# A minibinder along a strand of a 2OG-Fe(II) oxygenase

The target is an actinomycete 2OG-Fe(II) oxygenase, or possibly one domain of it. The site consists of an exposed β-strand and neighboring strands and loops.

Target sequence: MFGRPGEDWDRVGFTFWNYPVGSGLAWHGDAGGGRRGSYVLFLNEEWRASWGGELMVLDEEEVDTGTAELQVRESASSPVAIVPRPNRLVLLRAGTPHRINRVDPTAALVRCSLTGFAMKRPDEAGADARARFRELVGALKGASE

Starting binder, 63 residues: PKGYDLVIEVSKEGDKLKVTILVDNDDGEDAVRILLKFLNIKDATIVKDEKGKITATFFVDEN

The binder's first strand pairs with the target's backbone from Asp10 to Asn18, while its helix lies against target Phe16, Leu41 and Leu43. All structures and binding effects here are computed, and none should be taken as an experimental result. Replacements always refer to the binder, and each variant is compared with the working design, the best so far.

## The ends of the paired strand

Val10Ser/Thr20Arg is predicted to bind better and becomes the working design. Ser10 gives up valine's contacts with target Pro5 and Gly6 but keeps the backbone hydrogen bond to target Asp10. Arg20 reaches target Trp9, where threonine had no steady partner, and binder Glu9 now touches that ring too. Either replacement could be responsible.

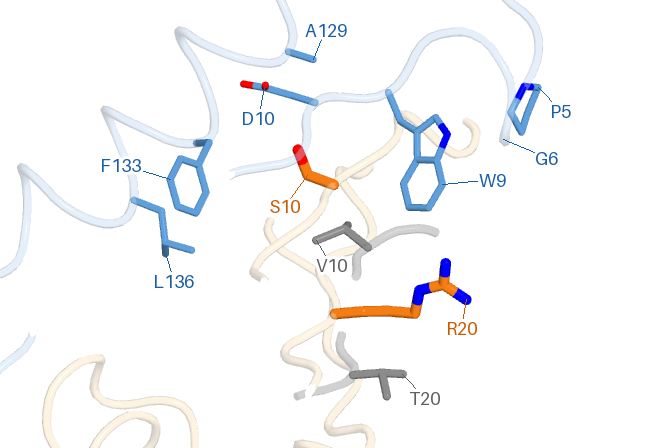
Val10Ser/Thr20Arg near target Pro5, Gly6, Trp9 and Asp10, with old side chains gray, new ones orange and target residues blue. Only one of the repeated predictions is pictured each time, with dashes for its possible hydrogen bonds; some don't hold up in repeat predictions, and the text doesn't count them.

Lys2Met leaves computed binding about the same and is not kept. Both residues hydrogen-bond to target Asn18 through the backbone, which suggests the lysine's charge matters little.

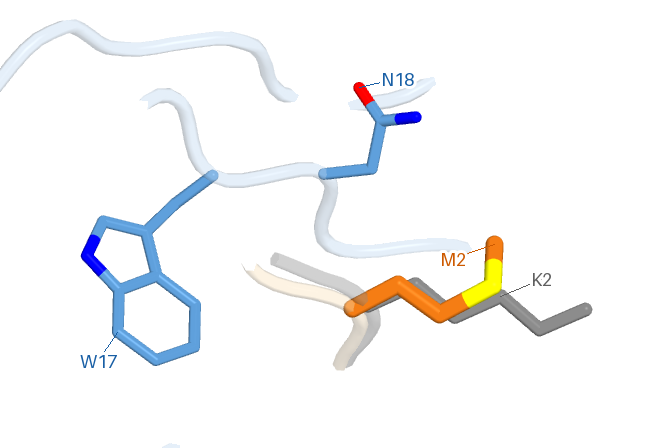
Lys2Met beside target Trp17 and Asn18.

## The helix and the strand beside it

Ser10Lys/Phe38Asp is strongly disfavored by the calculation, which finds no reliable placement for the binder. Ser10 had bonded to target Asp10, and Phe38 had rested against target Leu41, Leu43 and Asn87. Putting a carboxylate against leucines is probably costly, though the lysine may share the blame.

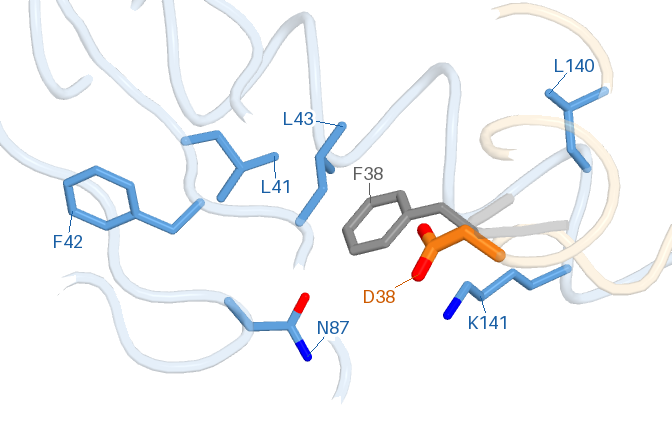
Phe38Asp among target Leu41, Leu43 and Asn87.

Lys37Gln/Glu62Asp makes no appreciable predicted difference, so the working design stands. Gln37 loses the salt bridge to target Glu45, and position 62 has no steady contact before or after. The bridge seems dispensable, as exposed ion pairs often are.

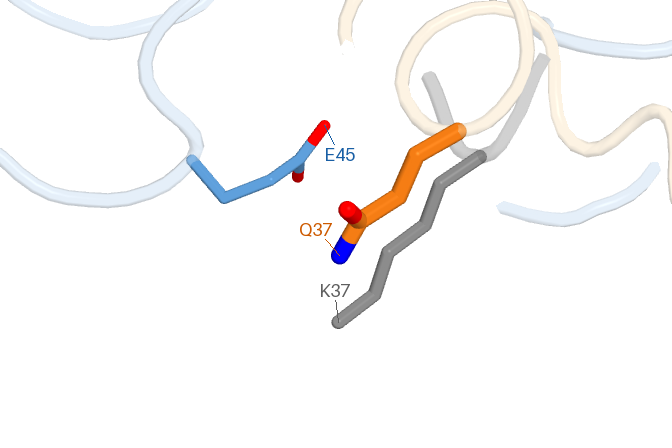
Lys37Gln opposite target Glu45.

Glu9Ile/Arg20Tyr/Asn63Asp is a poorer predicted binder and is dropped. Ile9 still touches target Trp9 and Arg11 but cannot form glutamate's salt bridge with the arginine. Tyr20 loses the Trp9 contact, and position 63 stays off the interface. The missing bridge is a plausible cause, though it is not isolated.

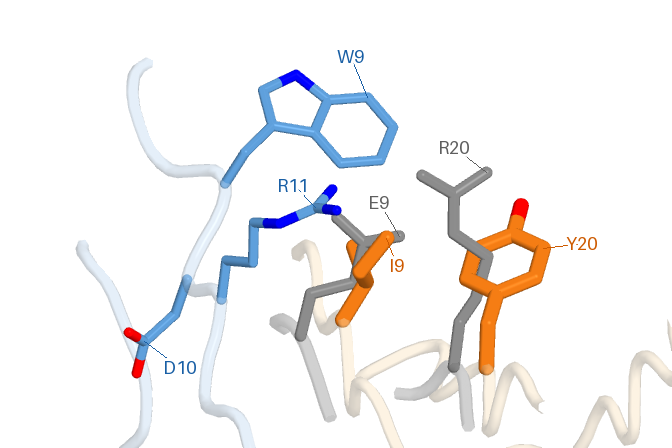
Glu9Ile/Arg20Tyr near target Trp9, Asp10 and Arg11.

With Tyr4Trp/Leu6Tyr, computed binding falls sharply and the model cannot settle on a complex. Tyr4 had lain against target Phe16, and Leu6 against target Phe14 and Leu114, each also pairing through its backbone. Enlarging both may crowd this hydrophobic surface and pry the strands apart.

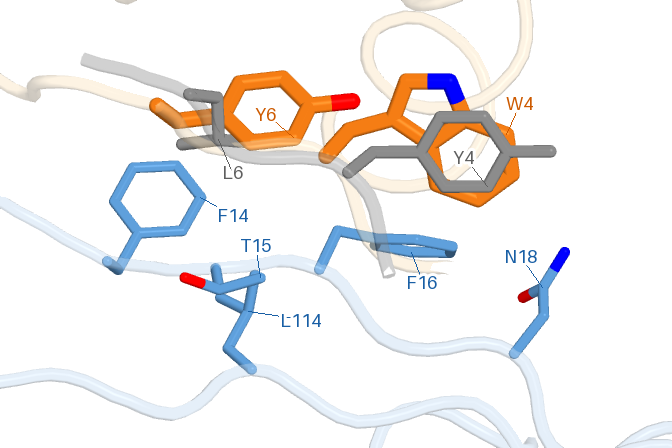
Tyr4Trp/Leu6Tyr over target Phe14, Phe16 and Leu114.

Glu9Arg/Phe38Leu is a predicted loss and is also discarded. Arg9 puts a positive charge beside target Arg11, turning attraction into likely repulsion. Leu38 keeps target Leu43 but trades Leu41 and Asn87 for Phe16 and Cys112, and binder Lys37 loses its salt bridge. Both replacements could contribute.

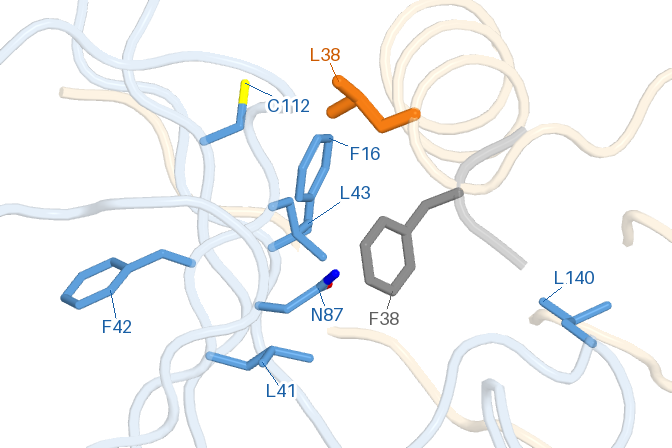
Phe38Leu among target Phe16, Leu41, Leu43, Asn87 and Cys112.

## Around the target's Phe16 and Trp9

Ala31Pro is favored by the calculation and joins the working design. Proline touches target Phe16, as alanine did, and binder Leu6 now meets that ring as well. Proline's compact ring may fit the aromatic face more closely, or its rigidity may steady this end of the helix.

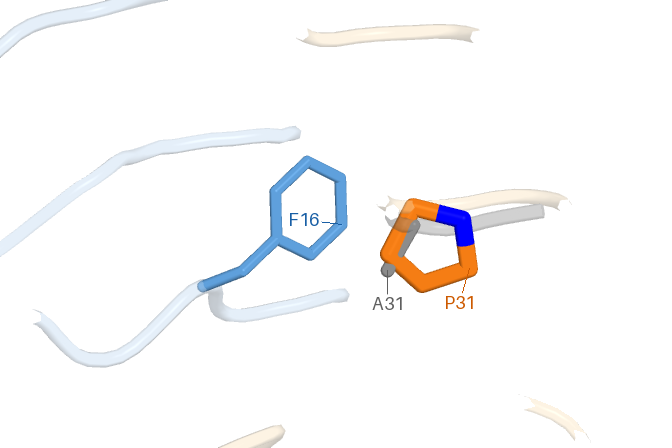
Ala31Pro against target Phe16.

The reversion Arg20Thr has essentially no predicted effect, and arginine stays. Target Trp9 loses contact with position 20 and with binder Glu9, Ser11 and Lys18, while binder Leu17 picks up target Pro5. The Trp9 contacts therefore look optional, hinting that Ser10 supplied the earlier gain.

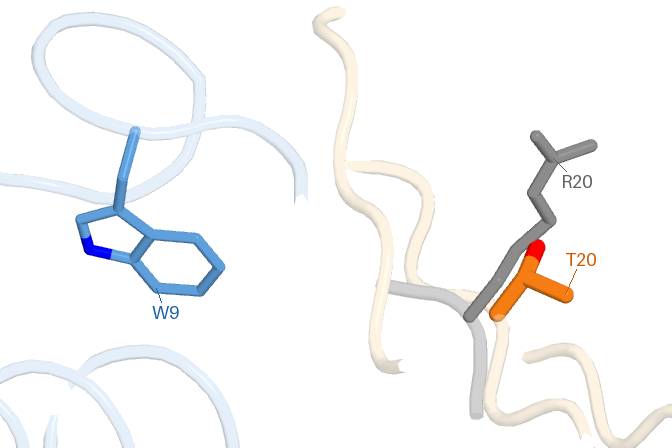
Arg20Thr beside target Trp9.

## Along the strand pairing

Computed binding goes up with Lys2Arg/Leu6Met/Ile8Arg, and all three are carried forward. Each keeps its backbone hydrogen bond. Met6 spans target Phe14 and Phe16, where leucine was touching only Phe16. Arg8 leaves target Phe14 and Leu136 for Val12, and binder Leu35 gains contact with Phe14. Flexible methionine may suit the two rings well, but the credit cannot be divided here.

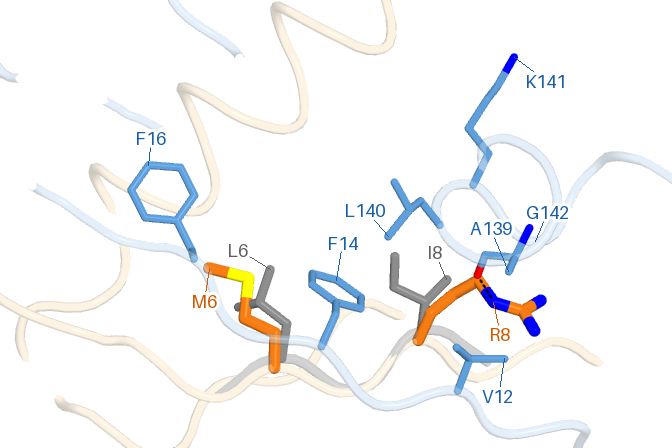
Leu6Met/Ile8Arg along target Val12, Phe14 and Phe16.

Tyr4Asn/Phe58Lys brings a large predicted loss, with no dependable binding arrangement. Asparagine removes the ring that covered target Phe16. Phe58 had no steady target contact, but a lysine there might disturb the binder's own fold, so the cause is uncertain.

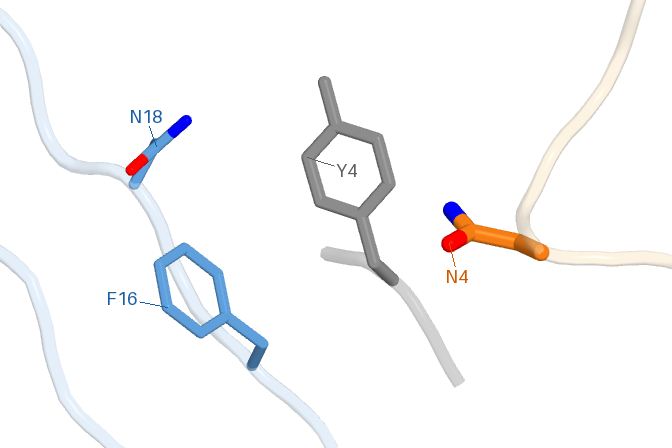
Tyr4Asn near target Phe16 and Asn18, with the variant laid onto the earlier design's pose.

Predicted binding holds level with Arg2Lys, which is not adopted. The backbone bond to target Asn18 persists, so the gain from Lys2Arg/Leu6Met/Ile8Arg probably came from position 6, position 8 or both.

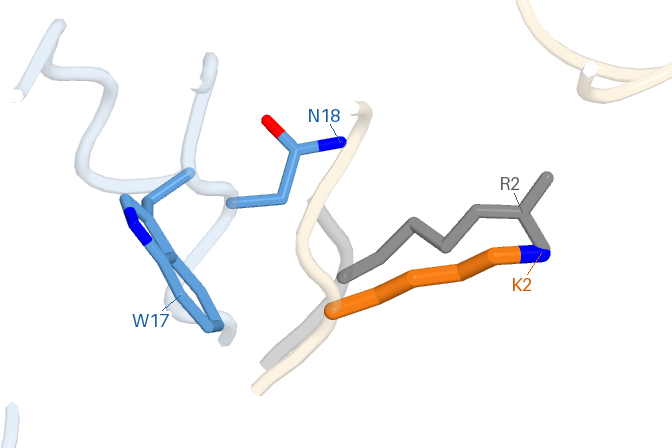
Arg2Lys beside target Trp17 and Asn18.

## The strand's flanks and the helix

Pro1Glu/Pro31Ile is predicted to bind far worse, and its position on the target becomes uncertain. Pro1 had rested on target Tyr19 and Pro31 on target Phe16. Proline sits well against aromatic rings, and a charged or branched substitute may fit less comfortably.

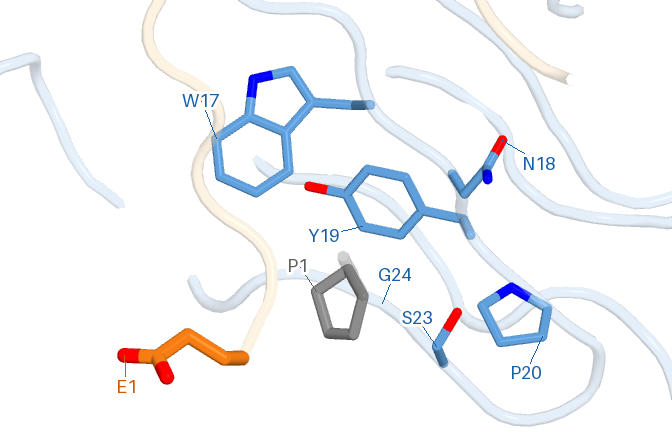
Pro1Glu near target Tyr19 and Pro20, with the variant laid onto the earlier design's pose.

The calculation rates Asp5Asn/Arg8Leu/Phe58Tyr about even with the working design, which is retained. Asn5 preserves the hydrogen bond to target Thr15. Leu8 keeps its backbone pairing but turns from target Val12 to Ala139 and Leu140. Tyr58 newly touches Leu140 and bonds to its backbone, while binder Val60 meets target Gly142. These added contacts near the target's C-terminus bring no net benefit.

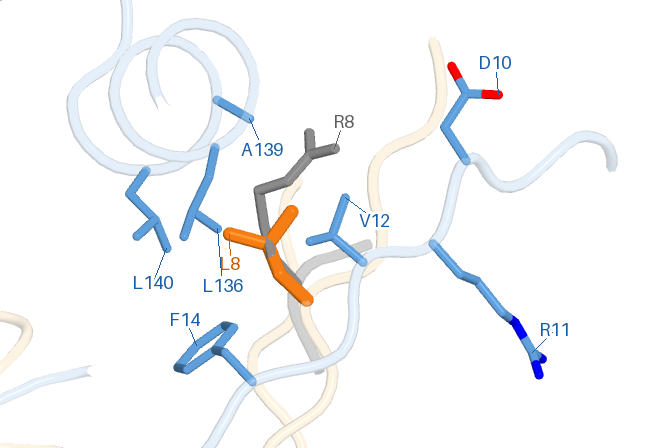
Arg8Leu near target Val12, Ala139 and Leu140.

For Arg2Thr/Pro31Ile, computed binding goes down, and the variant is set aside. Thr2 still bonds to target Asn18 and Ile31 still touches target Phe16, but the binder shifts. Its Phe38 leaves target Leu41 and Asn87 for Phe16, and its Lys37 loses the salt bridge. Since position 2 has been tolerant, the bulkier isoleucine displacing the helix is the likelier explanation.

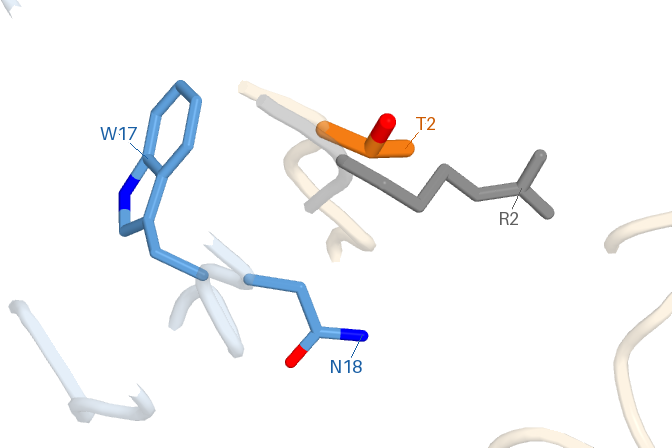
Arg2Thr beside target Trp17 and Asn18.

Val7Gln/Ser10Trp/Arg20Val is disfavored by the calculation and is not kept. The binder shifts here too. Gln7 only grazes target residues Arg11 to Phe14, where valine sat against Arg11. Trp10 merely brushes target Asp10, without serine's backbone bond, and Val20 leaves target Trp9. As position 20 tolerated threonine, disturbed pairing at 7 or 10 seems the more probable cause.

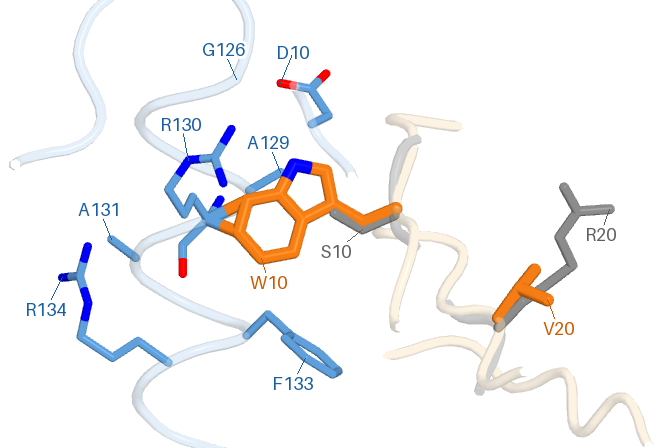
Ser10Trp/Arg20Val with target Asp10, Ala129 and Phe133, and the old binder laid onto the new pose.

## The whole interface

The best design carries Lys2Arg/Leu6Met/Ile8Arg/Val10Ser/Thr20Arg/Ala31Pro. It is predicted to bind far better than the start, with a confidently modelled interface.

Final sequence: PRGYDMVRESSKEGDKLKVRILVDNDDGEDPVRILLKFLNIKDATIVKDEKGKITATFFVDEN

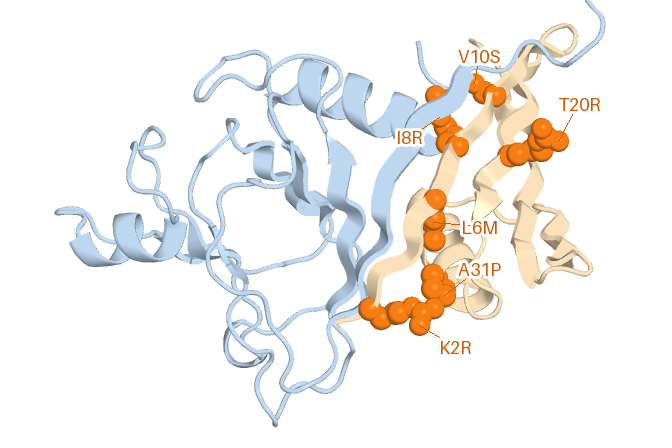
The final complex, with the target pale blue, the binder pale orange and side chains that differ from the start as orange spheres.

The predictions favor a binder strand paired with target Asp10 through Asn18, and hydrophobic cover over target Phe14 and Phe16. Binder Tyr4, flexible Met6, compact Pro31, Ile34 and Leu35 provide that cover, while aromatic Phe38 reaches target Leu41, Leu43 and Asn87. The calculation also appears to prefer an acid at binder position 9, facing target Arg11, and a small residue at 10. Binder positions 2, 20 and 37 look more forgiving, and 5 and 8 may be too.

Poorer predictions accompany extra bulk at binder positions 4 and 6 together, large residues at 10, polar Asn4 or Gln7, loss of the acid at 9, and replacement of Pro1, Pro31 or Phe38. Each of these came with other replacements, so they are cautions about what to avoid, with individual costs still unknown.